User: The target is a SurA N-terminal domain-containing protein from Microlunatus.

Target sequence: MRPRFPAAPQRRLRLAATTVALLAVGLTAGCGDASPSVAAYVDGTTITSKQLDAAVAGVGSTVQEGQQVSPQAVLDAMVHGVIADHIAAKNNIVVTDAERGAALQGSNLEPLVSVPGAAEVAYDVADQQIVAQKIGPQPYLDQVAQQKVTLNPRYGVLDEQQKLIITDQSGSLAQPASPSPTPTP

Starting nanobody, numbered sequentially: EVQLVESGGGLVQAGDSLRLSCTASGRTFSFSDMAWFRQAPGKEREFVSVIIRGIGITDYADSVRGRFSISADSAKNTVYLQMNSLKPEDTAVYYCAVSEGLPSGDYPLTEKYDHWGQGTQVTVSS

All structures and effects on binding here are computed, so they are informed guesses rather than measurements.

I need a binder at least as good as the incumbent, our starting design. Does D59E+P103V clear that bar?

Advisor: No, it is predicted to fall short. The binder's Asp59 in CDR2 rests against target Gln67, while Pro103 in CDR3 touches target Leu109 and shares a backbone hydrogen bond with target Asn108. The mutant cannot be placed reliably, and either the longer acid or the loss of proline's rigidity could be responsible.

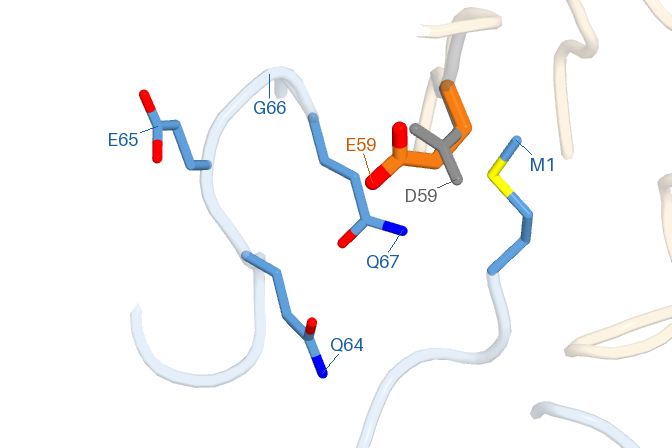
D59E overlaid on the earlier pose near target Gly66 and Gln67, with the old side chain gray, the new one orange and target residues blue. The close-ups each come from a single predicted structure, whose polar contacts are dashed; only those that persist from model to model count as bonds in the text.

User: Is P103F predicted to improve on the incumbent?

Advisor: No, it is a large predicted step backward, with no dependable binding pose. Proline's ring restricts the backbone and may hold CDR3 in shape for its hydrogen bond to target Asn108, which a bulky, more flexible phenylalanine might not do.

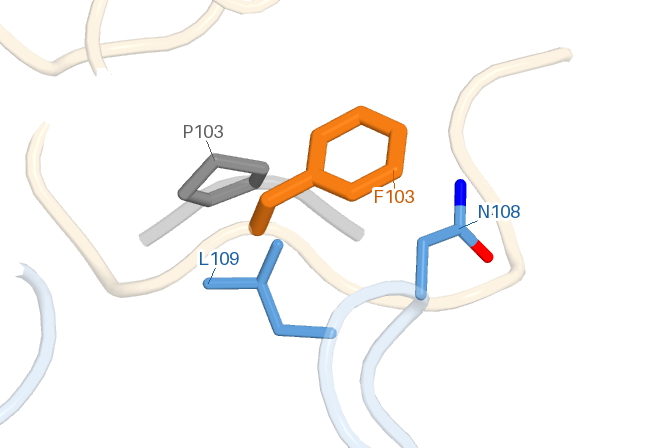
P103F beside target Asn108 and Leu109.

User: Should I prioritize D33A when choosing binders to make?

Advisor: No, deprioritize it; predicted binding falls sharply and the pose becomes uncertain. Asp33 in CDR1 has no consistent contact with the target, so contacts don't explain this. Its carboxylate may help organize the binding loops.

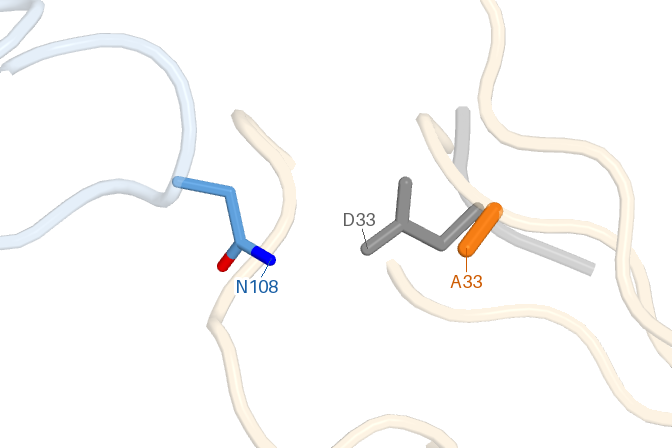
D33A near target Asn108.

User: Is G56P+L102A a stronger binder?

Advisor: No, it is predicted to be much weaker, and no convincing pose emerges. In the incumbent, Gly56 in CDR2 hydrogen-bonds backbone to backbone with target Ser70, and Leu102 in CDR3 lies against target Ala103 and Gln129. Proline constrains the loop and lacks a backbone NH, while alanine offers less hydrophobic surface; either could hurt.

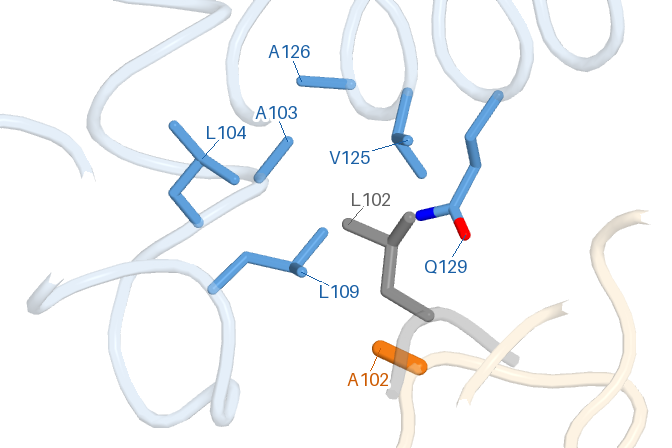
L102A overlaid on the earlier pose, near target Ala103, Val125 and Gln129.

User: Say what R27K+Y107R does to the interaction.

Advisor: It loosens the modelled interaction and leaves the pose in doubt. Arg27 in CDR1 leans on target Leu141, and Tyr107 in CDR3 hydrogen-bonds to target Gln67. Lysine keeps the first position's charge, whereas arginine trades an aromatic ring for a new charge, but their effects can't be separated.

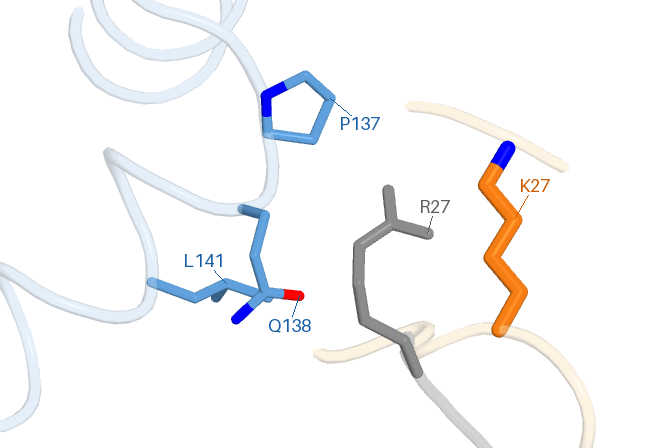
R27K near target Pro137, Gln138 and Leu141.

User: Does P103F+L109A at least match the incumbent?

Advisor: No, it is expected to fall short. The binder's own Leu109, in CDR3, has no stable target contact, and Pro103 again gives way to a large ring beside target Asn108. The drop is smaller than with P103F alone, but neither mutant has a trustworthy pose to explain why.

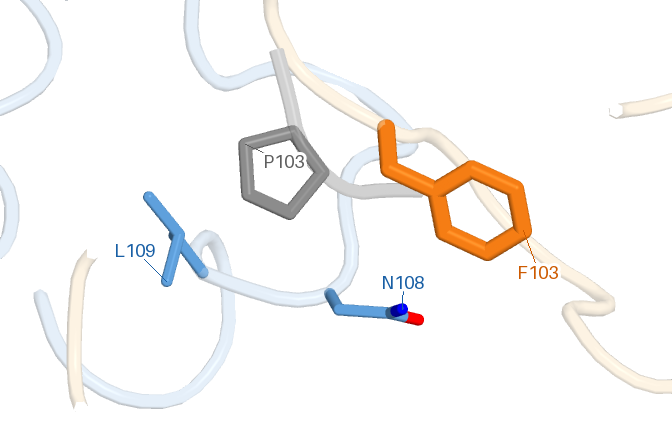
P103F next to target Asn108 and Leu109.

User: Would F31Q+I55L be an improvement?

Advisor: No, the prediction is a big step backward, without a settled pose. Phe31 in CDR1 covers target Val125, Gln128 and Gln129 on a helix, and Ile55 in CDR2 meets the hydrophobic target residues Leu109, Leu112 and Val121. Glutamine makes one contact polar and leucine reshapes the other, so both may disturb the packing.

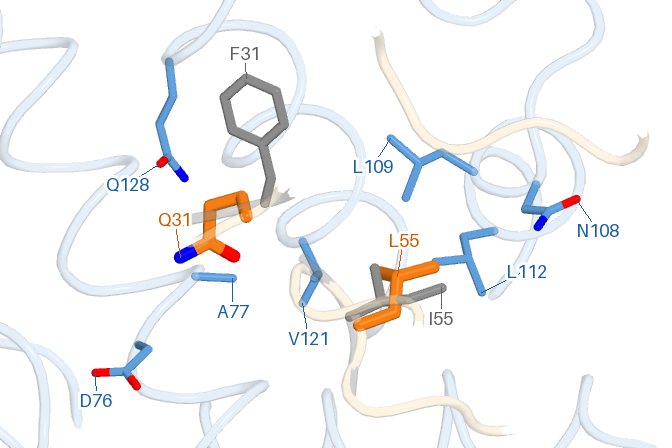
F31Q and I55L near target Leu109, Leu112, Val121 and Gln128.

User: Does L102I deserve priority?

Advisor: Yes, prioritize it; predicted binding rises greatly, and this mutant becomes the incumbent. Leu102 touched target Ala103 and Gln129. Ile102 instead nestles among target Leu109, Val125, Ala126 and Gln129, and gains a backbone hydrogen bond to Gln129. The two side chains are the same size, so branching nearer the backbone presumably suits this largely hydrophobic pocket.

The binder's Gly105 also gains a backbone hydrogen bond with target Gly106, while its Arg27, Asp73 and Pro103 lose contact with target Leu141, Ile166 and Leu109, respectively.

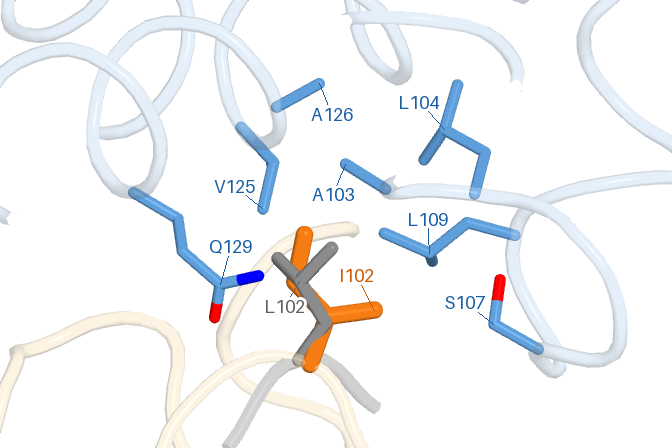
L102I among target Leu109, Val125, Ala126 and Gln129.

User: Does R53S+D59G bind more strongly?

Advisor: No, it is modelled as far weaker and sits differently on the target. Arg53 in CDR2 only grazed target Ala73, but Asp59 both touched and hydrogen-bonded to target Gln67. Neither small replacement keeps a steady contact. Losing that polar link is a plausible cause, though Arg53 may matter too.

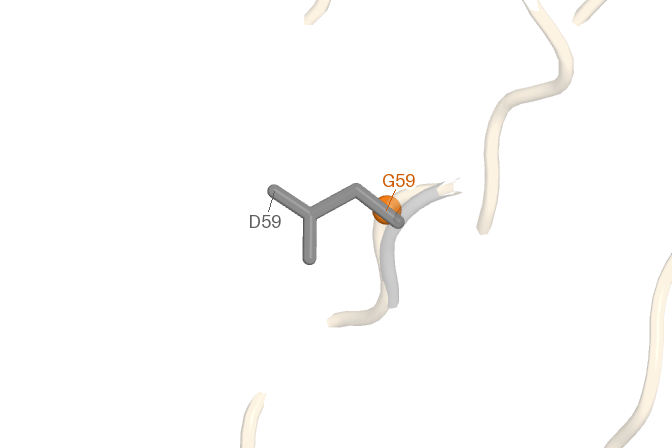
D59G with the two designs superimposed and no target residue close enough to draw.

User: What does I57V+D59N do to the interaction?

Advisor: It loosens the predicted interaction considerably, and the pose shifts. Ile57 in CDR2 lay against target Val59, Val63 and Gln67, and Asp59 bonded to Gln67; neither the shorter valine nor the neutral asparagine holds a consistent contact. The binder's Phe29, Ser30 and Arg65 also lose their links to target Ala132, Leu164 and Gly66, respectively. Either replacement could drive the shift.

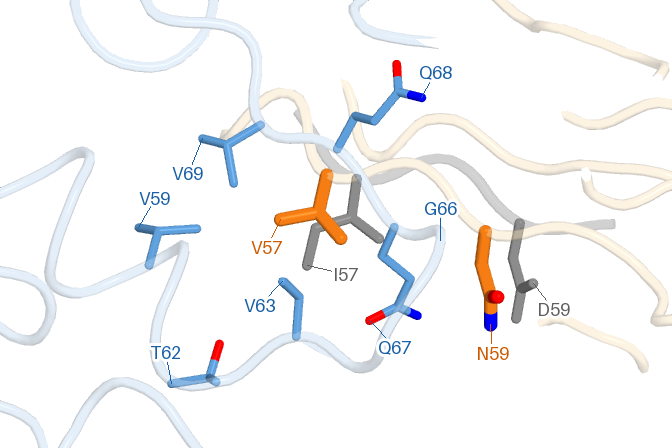
I57V and D59N near target Val59, Val63 and Gln67.

User: I still need to equal the incumbent. Does P103F+G105N manage that?

Advisor: No, it is predicted to fall far short, with no reliable pose. In this incumbent, Pro103 just brushes target Ser107 and Asn108, and Gly105 pairs its backbone with target Gly106. Both replacements add bulk and alter CDR3's backbone preferences, which may spoil this close approach between loops.

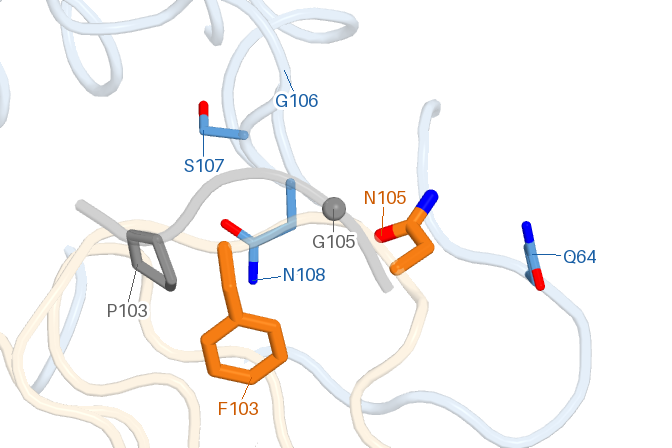
P103F and G105N near target Gly106, Ser107 and Asn108.

User: Is G56E predicted to be an improvement?

Advisor: No, it is a major predicted setback. The binder adopts a different pose, the backbone hydrogen bond from Gly56 to target Ser70 is gone, and Glu56 finds no lasting partner. This spot in CDR2 probably needs glycine's small size or backbone freedom.

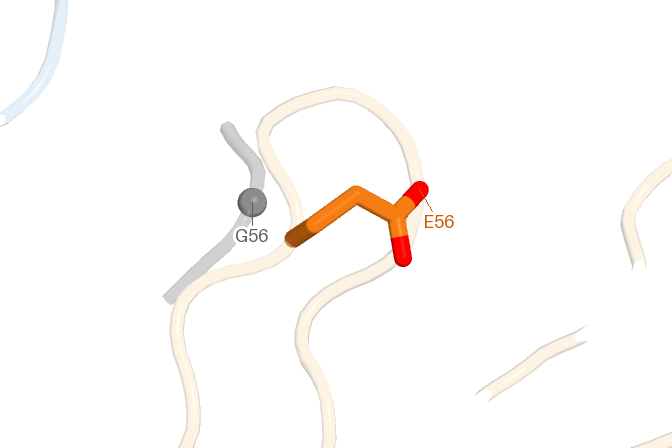
G56E with the two designs superimposed and no target residue within drawing range.

User: Should I prioritize F31N?

Advisor: No, deprioritize it; computed binding falls steeply. Phe31 spans target Val125, Gln128 and Gln129, whereas Asn31 reaches only Val125. A broad ring can cover both the valine and the glutamines' hydrocarbon portions, which a short polar amide apparently cannot.

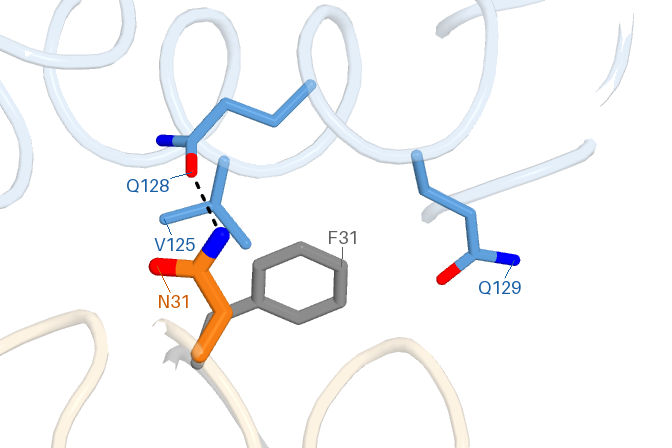
F31N facing target Val125, Gln128 and Gln129.

User: Is I102L+T110E a stronger binder?

Advisor: No, it is expected to be weaker. The restored Leu102 keeps target Leu109, Val125 and Gln129, including the backbone hydrogen bond, but exchanges Ala126 for Ala103. Binder position 110 in CDR3 has no steady contact as either threonine or glutamate. Elsewhere, Arg27 regains target Leu141 and Arg65 leaves target Gly66. This fits a preference for isoleucine's shape, though the added charge may contribute.

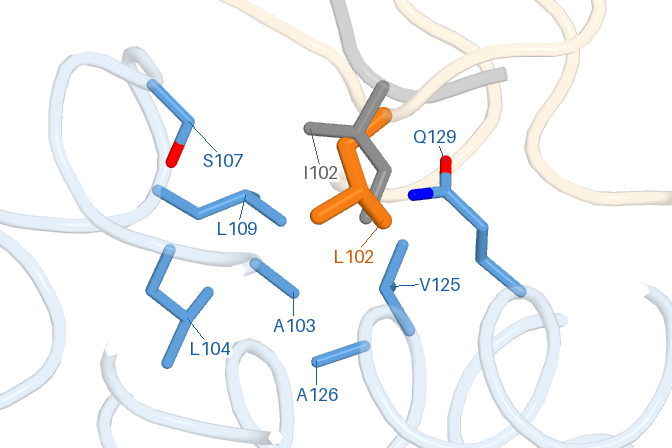
I102L among target Ala103, Leu109, Val125, Ala126 and Gln129.

User: Say how I52V affects the interaction.

Advisor: It loosens it, according to the prediction. Ile52 in CDR2 lightly touches target Asn108 and Leu109, and Val52 only skims Asn108. The contacts are marginal, but shortening this side chain seems to cost useful reach.

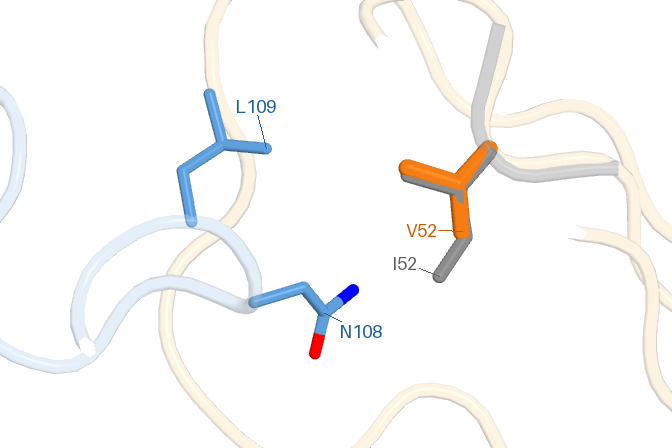
I52V near target Asn108 and Leu109.

User: Is G56Q+I57H at least as good as the incumbent?

Advisor: No, it is predicted to fall short, in a different pose. Gly56 and Ile57 engaged target Ser70, Val59, Val63 and Gln67. Now Gln56 lies against target Pro137, and His57 only brushes target His80, Leu141, Gln162 and Leu164. The move recalls G56E, although a more polar residue at position 57 could also dislodge CDR2.

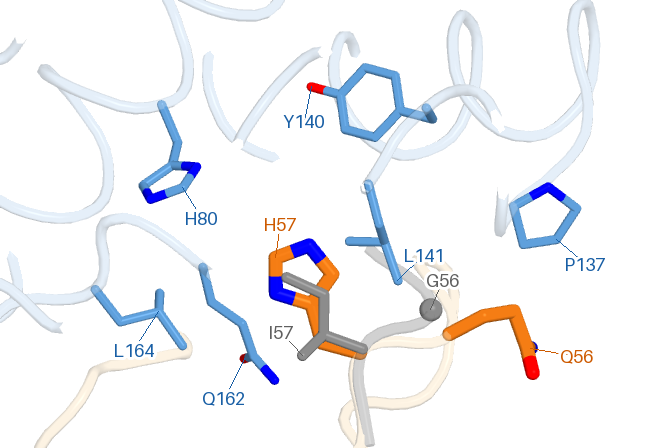
G56Q and I57H, with the designs superimposed, near target His80, Pro137 and Leu141.

User: Does G54S+I57V improve on the incumbent?

Advisor: Yes, it is a predicted improvement and becomes the incumbent. Gly54 in CDR2 had only glancing contact with target Ala77, Val121 and Val125, while Ser54 sits against Val125, perhaps filling a small gap. Val57 keeps target Val63 and Gln67 and trades Val59 for Val69. The binder's Ile55 picks up target Val59, and its framework residues Asp73 and Ala75 gain target Ile166 and Leu164, while Arg65 loses target Gly66.

Neither replacement can take sole credit. Still, Val57 is tolerated here, which casts suspicion on D59N in the earlier pair.

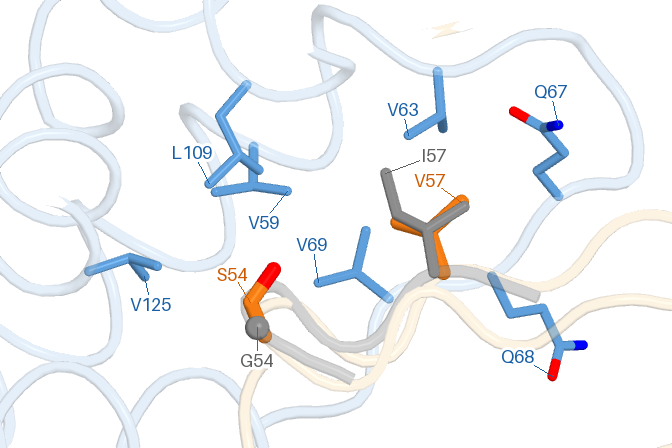
G54S and I57V near target Val63, Gln67, Val69 and Val125.

User: Should I prioritize I52R?

Advisor: Yes, prioritize it; predicted binding rises, making it the incumbent. Ile52 simply rested on target Asn108, whereas Arg52 keeps that contact and hydrogen-bonds to the residue's backbone. A long side chain with a donor at its tip seems to suit this loop, consistent with the shorter valine faring worse. The gain comes despite Ser54, Ile55 and Val57 losing contact with target Val125, Leu109 and Val63, respectively.

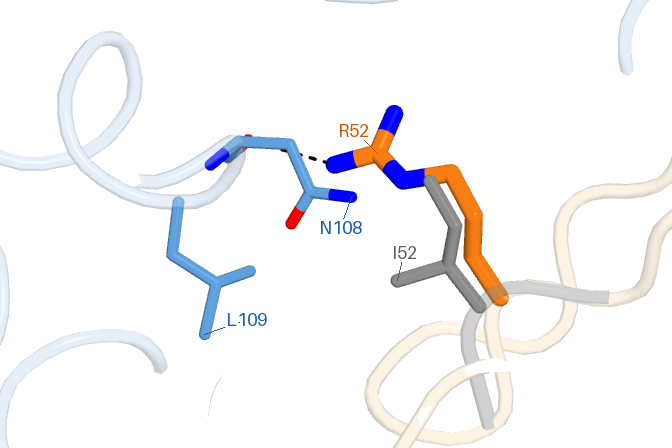
I52R beside target Asn108 and Leu109.

User: Which design is best overall?

Advisor: The one carrying I52R+G54S+I57V+L102I. It is predicted to bind far better than the start, with a confidently modelled interface.

Its sequence is: EVQLVESGGGLVQAGDSLRLSCTASGRTFSFSDMAWFRQAPGKEREFVSVIRRSIGVTDYADSVRGRFSISADSAKNTVYLQMNSLKPEDTAVYYCAVSEGIPSGDYPLTEKYDHWGQGTQVTVSS

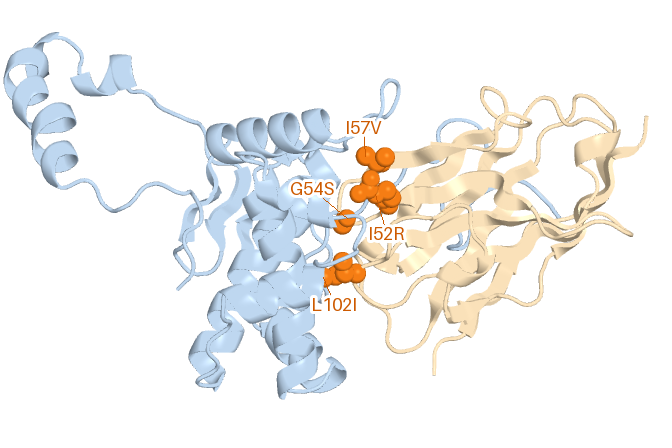
The whole final complex, with the target pale blue, the binder pale orange and the changed side chains as orange spheres.

User: What does this target want from a binder?

Advisor: The predictions favor hydrophobic packing on its helices and hydrogen bonds to its loops. Isoleucine at binder position 102 gives the largest single gain, fitting among target Ala103, Leu104, Leu109, Val125, Ala126 and Gln129, with the aromatic Phe31 covering Val125, Gln128 and Gln129 alongside. Target Asn108 takes hydrogen bonds from the binder's Arg52, Asp33 and Pro103 backbone, favoring a long donor, an acid and a rigid proline at those positions.

In CDR2, the predictions favor a small Ser54 against target Leu109, and aliphatic residues at 55 and 57 against target Val59, Gln67 and Val69, with Ile55's backbone bonding to Ser70. The binder's framework adds backbone hydrogen bonds from Ala72 and Ala75 to target Thr167 and Gln162.

They disfavor a polar amide at binder position 31, alanine at 33, valine at 52, replacing Gly56 and adding bulk at 103. Every mutant that replaces Asp59 also fares worse, though that change is never tested alone.